# Minibinder mutations against translation initiation factor IF-3

The target was translation initiation factor IF-3 from the Patescibacteria group, possibly a single domain of it.

Target sequence: MFFSLLKKLKINNQITAPELRVADETGQQIGIMSRDEALKLAKEKGLDLIEFAPMAKPPVARIMDYGKYAYREEKEGRKQKAKQKRDALKTVRIGLNAGLNDLKTKAEKADEFLEEGLKVQIELMLKGRAKYQKAFSDLGKQKVEEFLKLITVPIKLISELKKQPKGFNVTIVKQ

Starting binder sequence: MSEEEQEEEFEMMFEQSLEAWKLGMLTDEEQKDLIKQYKKKFPNVSEAYKKAKKEFKEEIKKFR

Structure prediction before any mutation:
Amino acid sequence: MFFSLLKKLKINNQITAPELRVADETGQQIGIMSRDEALKLAKEKGLDLIEFAPMAKPPVARIMDYGKYAYREEKEGRKQKAKQKRDALKTVRIGLNAGLNDLKTKAEKADEFLEEGLKVQIELMLKGRAKYQKAFSDLGKQKVEEFLKLITVPIKLISELKKQPKGFNVTIVKQ
Amino acid sequence: MSEEEQEEEFEMMFEQSLEAWKLGMLTDEEQKDLIKQYKKKFPNVSEAYKKAKKEFKEEIKKFR
């Protein structure tokens, strides 16, 4: 889970490093200066001094309005969360012997994940002796194909339905 | 600190220094070194570390 970094940034008097690499409000490098010089410069501009890279040598800081920075970071965090959610993968497992009601329940879960913008991996595991028998392998493939038809959200396959030593696997997304 | 908290802290520090790098305040080598230092500080963040290295590599291609 991504969380906001705003409460953990050191600003103004919270900054303890004796020297800083400073950029101005436009992002242009000003240079290396003492903390006190950087604070004075920020005050003269009516802005704040914000420490970005505390582990750099010397730490990197920027002079800008904290409220403006905080708003920008909140906006970018929303974009990053949406992007991160789109890349997340959820696995829905189905059994070779699953009945129609069980498959419908799991298809409803797959629909929910797809509506959220998630990738869904459908996995059927062949267990015990079944993984060595061609008849059960053919049934497994058929079962996955049947399950895909129960999904009501429009889908796009982003992987082929492949037989693997342990069973079958396919990944889908909302079209 | 939990593994989840370490992942979050690593990601925070990476994003902060990446922004500094985008402004030209850090060299490529300095950012690479910082990513290694973050991994040393938070040793249980293998997924965030892999993601950060990949993301920085992509950013270098974009900003060359």
């Amino acid at each position: 889970m991504f969380f906001s970094l705003l409460k953990k940034l050191k600003i103004n008097n919270q900054i303890t490093a004796p020297e800083l690499r400073v950029a101005d409000e436009t992002g242009q490098q000003i240079g290396i200066m003492s903390r006190d010089e950087a604070l004075k410069l920020a005050k003269e501009k009516g802005l704040d001094l914000i420490e970005f890279a505390p582990m750099a040598k010397p730490p990197v800081a920027r002079i800008m309005d904290y409220g403006k920075y905080a708003y920008r970071e909140e906006k970018e965090g929303r974009k990053q969360k949406a992007k991160q959610k789109r890349d997340a993968l959820k696995t829905v497992r189905i059994g070779l012997n699953a009945g129609l009601n069980d498959l419908k329940t799991k298809a409803e879960k797959a629909d929910e994940f797809l509506e959220e913008g998630l990738k869904v991996q459908i996995e059927l595991m062949l267990k015990g002796r079944a993984k060595y028998q061609k008849a059960f392998s053919d049934l497994g493939k058929q079962k996955v194909e049947e399950f895909l038809k129960l999904i009501t959200v429009p889908i796009k396959l982003i992987s082929e339905l492949k037989k693997q030593p342990k069973g079958f696997n396919v990944t889908i997304v909302k079209q | 600190m939990s593994e989840e908290e370490q992942e979050e802290e690593f990601e925070m520090m990476f994003e902060q220094s990446l922004e500094a790098w985008k402004l030209g305040m850090l060299t490529d080598e300095e950012q690479k070194d910082l990513i290694k230092q973050y991994k040393k500080k938070f040793p249980n963040v293998s997924e965030a570390y892999k993601k950060a290295k990949k993301e920085f590599k992509e950013e270098i291609k974009k900003f060359r």

All structures and outcomes here were computed, not measured, with each effect judged at the predicted binding interface.

## 1. E8F+M12L

E8F+M12L was predicted to be tolerated, performing about as well as the starting design. In the binder's first helix, E8 had rested against target F3, and M12 against target L5 and K8. The new F8 found no steady partner, and L12 only grazed target K7. Those lost contacts carried no evident cost, and the starting design was kept.

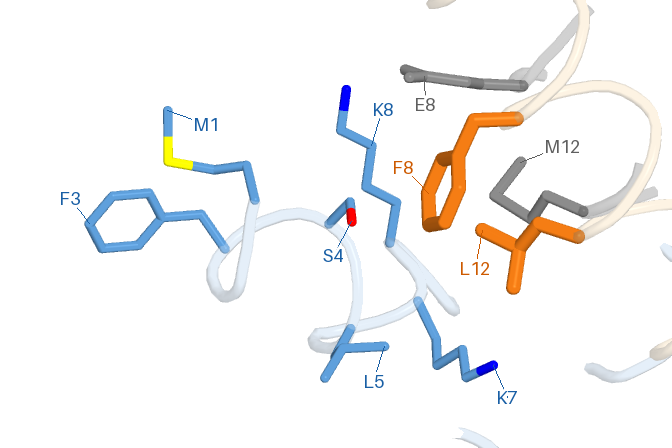
E8F+M12L near target F3, L5, K7 and K8, with old side chains in gray, new ones in orange and target residues in blue. Throughout, dashed lines are the polar contacts of just the one model drawn; only those that persist from model to model count as bonds in the text.

## 2. Q16N

Q16N outperformed the starting design in silico. Binder Q16, in the first helix, had lain against target L5 and L9. Asparagine, one methylene shorter, instead met target F52 and hydrogen-bonded to target Y69. Elsewhere, binder M12 lost contact with target L5, and binder E19 was no longer close to the like charge of target E73. The shorter amide probably suited this aromatic site by combining a snug fit with a polar bond. This became the best design so far.

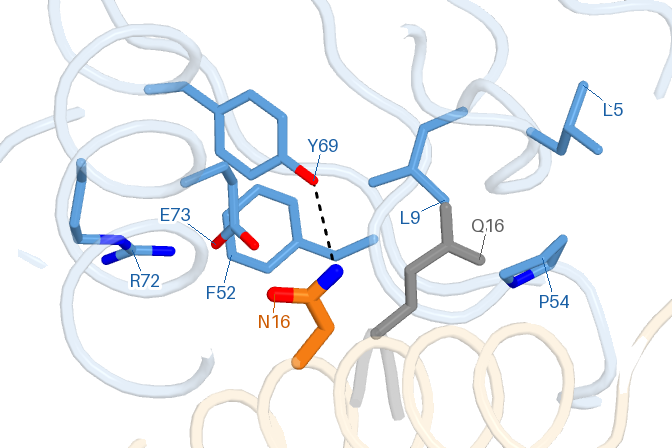
Q16N among target L5, L9, F52, Y69 and E73.

## 3. E9L+A20H

E9L+A20H was predicted to be severely damaging. These first-helix residues had touched the target at L6 (binder E9) and V60 (binder A20), but the candidate could not be placed on the target with confidence. A bulky, polar histidine may have crowded the space beside V60, although the effects of the two mutations could not be separated. Neither was kept.

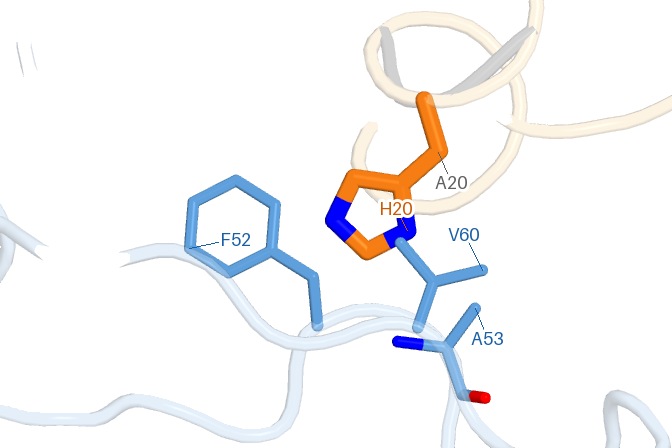
A20H laid onto the earlier design's pose, beside target F52, A53 and V60.

## 4. K40E

K40E left predicted binding essentially unchanged. Position 40, in the binder's second helix, made no lasting target contact as either lysine or glutamate, which probably explains why reversing its charge mattered so little. K40 stayed.

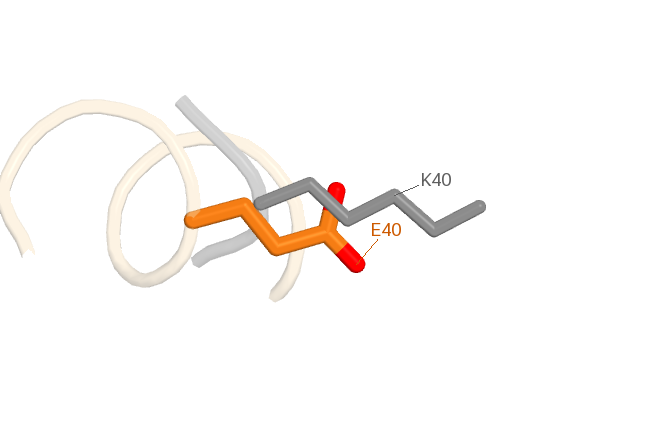
K40E, with no target residue close enough to be drawn.

## 5. E5R+E11R

By the score, E5R+E11R was level with the best design so far. Early in the binder's first helix, E5 had brushed target L6, whereas R5 sat near the like charge of target K8. Position 11 only skimmed target Q80 with either side chain. Binder E9 and M12 both gained contact with target L5, perhaps offsetting some repulsion. The pair was not carried forward.

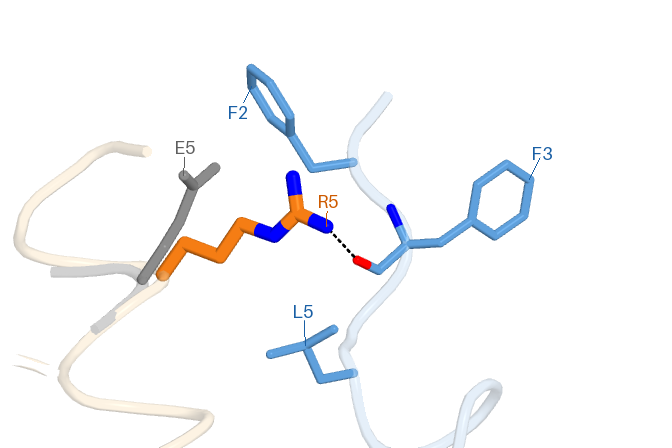
E5R beside target F2, F3 and L5.

## 6. A20V

A20V was predicted to strengthen binding. In the binder's first helix, A20 had reached only target V60, while valine nestled against F52, V60 and R62, all on target strands. Its two extra methyl groups probably filled space that alanine had left open, while remaining compact enough to fit. The best design so far now carried Q16N+A20V.

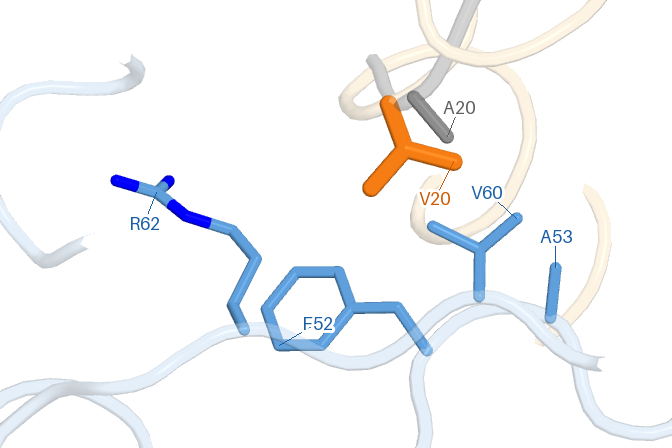
A20V with target F52, A53, V60 and R62.

## 7. T27S

T27S underperformed in silico. Position 27 lies in the loop between the binder's helices, and neither threonine nor serine touched the target consistently, so the contacts did not explain the loss. Threonine might have helped shape the loop, and it was retained.

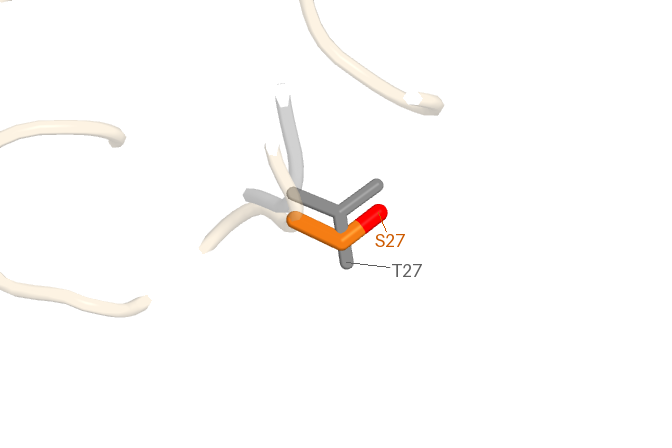
T27S, with no target residue within drawing range.

## 8. E30Y

E30Y was far inferior by the score. Binder E30, in the second helix, had formed a salt bridge with target R21, and with tyrosine there the prediction yielded no reliable binding arrangement. Losing the charge pair was a likely cause, though the bulk of the ring may also have interfered. E30 was kept.

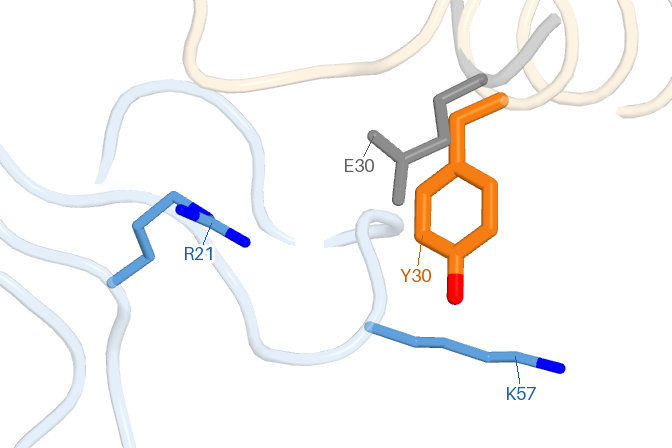
E30Y near target R21 and K57.

## 9. M25L

M25L was predicted to weaken binding. From the binder's loop, M25 had spread across target R21, V22, A23, Q29 and V60, while its backbone hydrogen-bonded to R21. Leucine preserved that bond but lost the close fit against R21 and V22. Binder L23 also lost its backbone hydrogen bond to target Q29, and binder E9 its contact with target K8. The longer, flexible methionine seemed to follow this surface better than branched leucine, and it stayed.

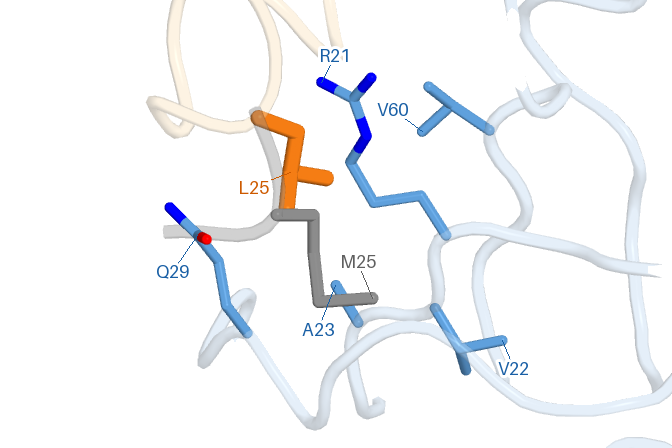
M25L against target R21, V22, A23, Q29 and V60.

## 10. N16I

N16I underperformed by a wide margin in silico. Binder N16 had touched target F52 and hydrogen-bonded to target Y69. Isoleucine reached target L5 and F52, but its side chain cannot form that bond. The binder shifted, separating its E9, E19 and V20 from target K8, F52 and R62, respectively. This suggested that asparagine helped position the first helix in a way that hydrophobic contact did not replace. N16 was retained.

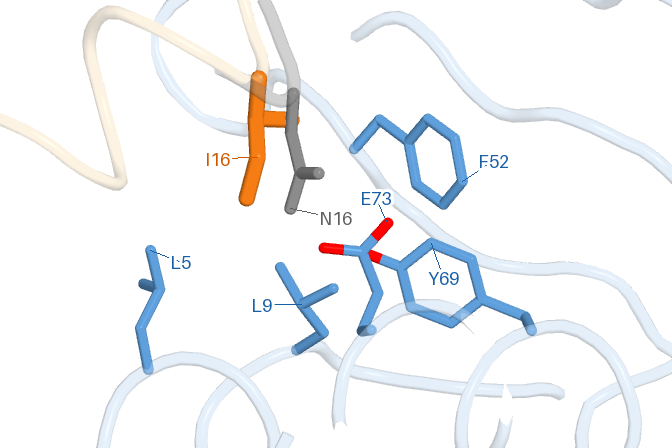
N16I among target L5, L9, F52, Y69 and E73.

## 11. E8K

The charge reversal E8K was predicted to be tolerated, with no clear gain. In the best design so far, binder E8 formed a salt bridge with target K81, whereas lysine lay against target L5. Position 8 had changed partners from one model to another, suggesting that no single contact there was important. The mutation was not adopted.

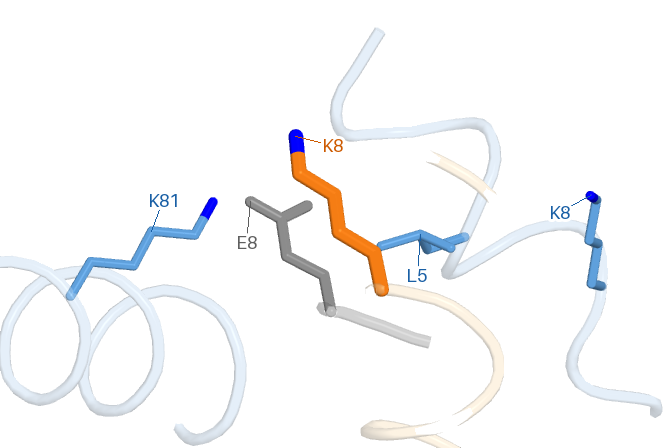
E8K with target L5, K8 and K81.

## 12. E7L+M25L

E7L+M25L was inferior by the score. Position 7, in the binder's first helix, had no steady target contact before or after. In the loop, L25 kept the backbone bond to target R21 and this time reached target V22 along with A23, Q29 and V60, but it again lacked methionine's close fit against R21. Because M25L had also underperformed alone, it was the likelier cause. Both mutations were dropped.

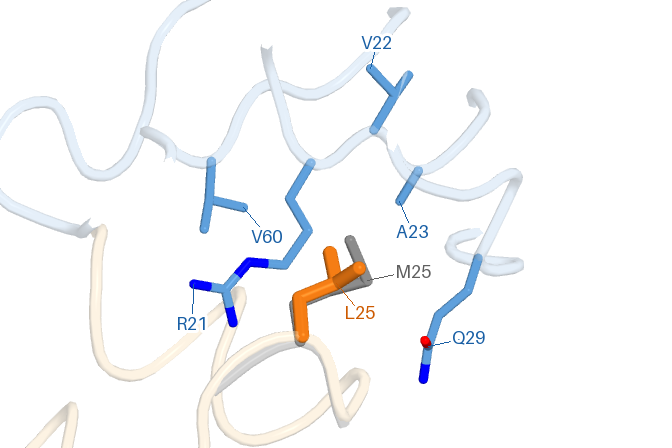
M25L, from the double mutant, beside target R21, V22, A23, Q29 and V60.

## 13. L23T

L23T was predicted to weaken binding sharply. At the end of the binder's first helix, L23 had leaned on target G27 and R62 and made a backbone hydrogen bond to target Q29. Threonine made only glancing contact with G27 and Q29. Binder N16 gained contact with target L9, but binder E19 lost target F52. The shorter, more polar side chain probably could not span the gap that leucine had filled, so L23 stayed.

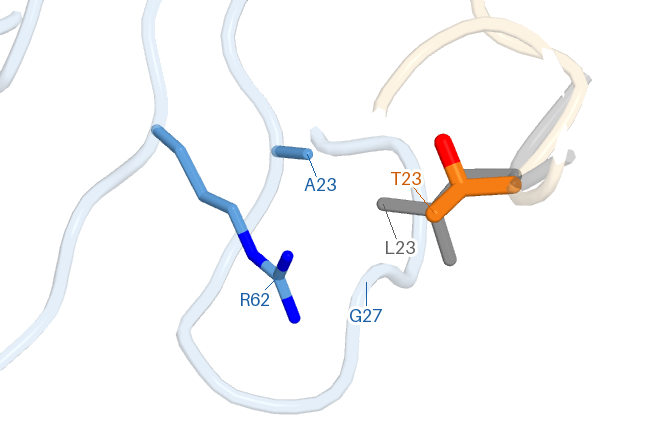
L23T near target A23, G27 and R62.

## 14. N16D

N16D proved heavily damaging in the prediction. Aspartate touched target L9 and F52, but lost asparagine's hydrogen bond to target Y69 and put a negative charge near target E73. The binder moved, its M12 meeting target K7 and its E9 leaving target K8. Since aspartate closely matches asparagine in size, the result pointed to a need for the neutral amide. The Y69 bond had vanished with both isoleucine and aspartate, and charge repulsion may have added to the cost here. N16 was kept again.

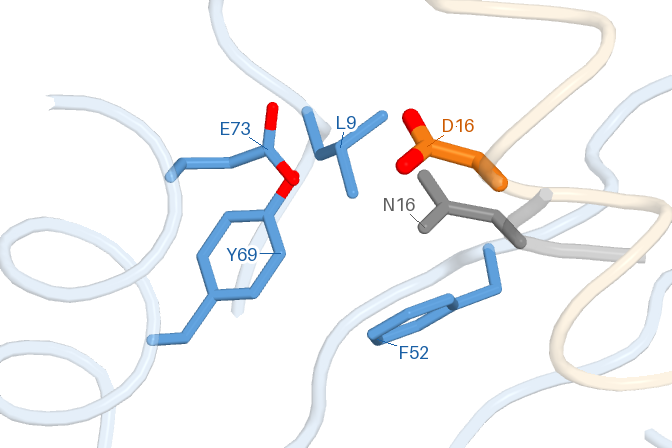
N16D with target L9, F52, Y69 and E73.

## 15. E15W

E15W made no appreciable difference in silico. Binder E15, in the first helix, had sat near the like charge of target E73, while tryptophan rested against target Q80. Removing a possible repulsion and adding a large ring might have been expected to help, and the contacts did not show why it failed to. E15 remained.

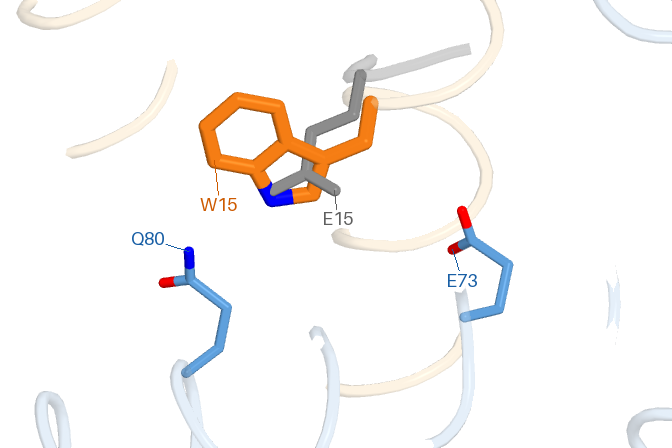
E15W beside target E73 and Q80.

## 16. E9M+M12L

E9M+M12L was predicted to be advantageous. In the binder's first helix, E9 had touched target K8, and M9 kept that contact while adding target L5. Binder M12 had only brushed target K8, whereas L12 settled against target L6 and L9. Binder M1 also came to rest on target K8.

Together, the new side chains appeared to give the target's leucine-rich N-terminal segment a better hydrophobic partner. Neither could be credited alone, and M12L had brought no gain when paired with E8F in the starting design. Both mutations were carried forward.

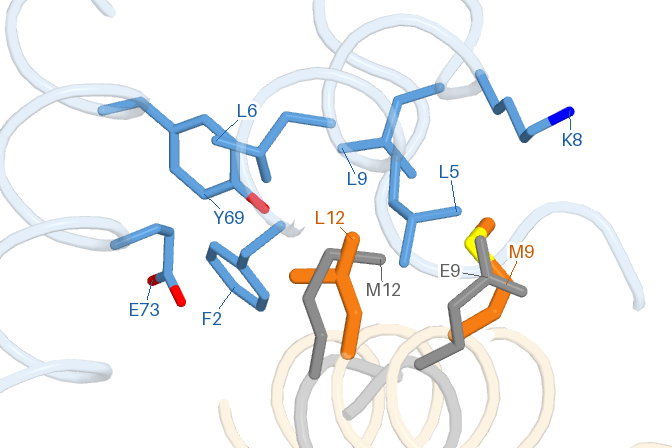
E9M+M12L beside target L5, L6, K8 and L9.

## The best design overall

The best design carried E9M+M12L+Q16N+A20V. It far outperformed the starting design in silico, and its interface was predicted with confidence.

Final binder sequence: MSEEEQEEMFELMFENSLEVWKLGMLTDEEQKDLIKQYKKKFPNVSEAYKKAKKEFKEEIKKFR

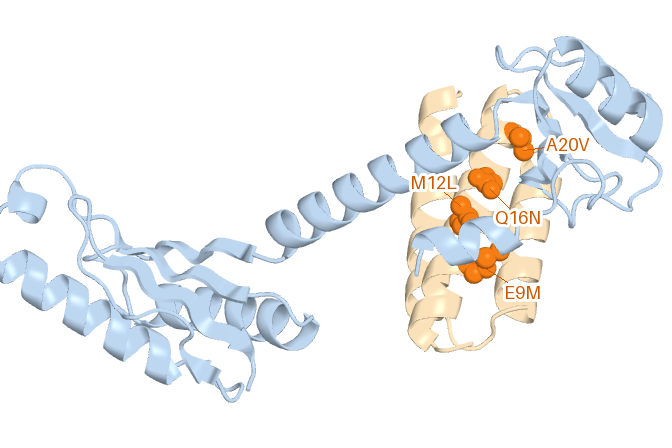
The whole final complex, with the target in pale blue, the binder in pale orange and side chains that differ from the start as orange spheres.

## What this target wants from a binder

Along the binder's first helix, the predictions favored a small neutral amide at 16, touching target F52 and hydrogen-bonding to Y69. They also favored compact, hydrophobic valine at 20 against target F52, V60 and R62, and leucine at 23 reaching target G27 and R62. Methionine at 9 and leucine at 12 were favored as a pair, covering target L5, L6 and L9.

Beyond that helix, the predictions preferred flexible methionine at 25, lying across target R21 to A23, Q29 and V60, and glutamate at 30 opposite target R21. Other modelled contacts were never probed by mutation: binder E19 formed salt bridges with target R62 and R72, binder L26 touched target V60, and binder L34, Q37 and Y38 gathered around target M55.

The predictions disfavored isoleucine or aspartate at 16, threonine at 23, leucine at 25, tyrosine at 30, the combination E9L+A20H and, for unclear reasons, serine at 27. The mutations tried at 5, 8, 11, 15 and 40 changed little. Overall, the models favored hydrophobic side chains sized to their sites, with the polar links to target Y69 and R21 kept intact.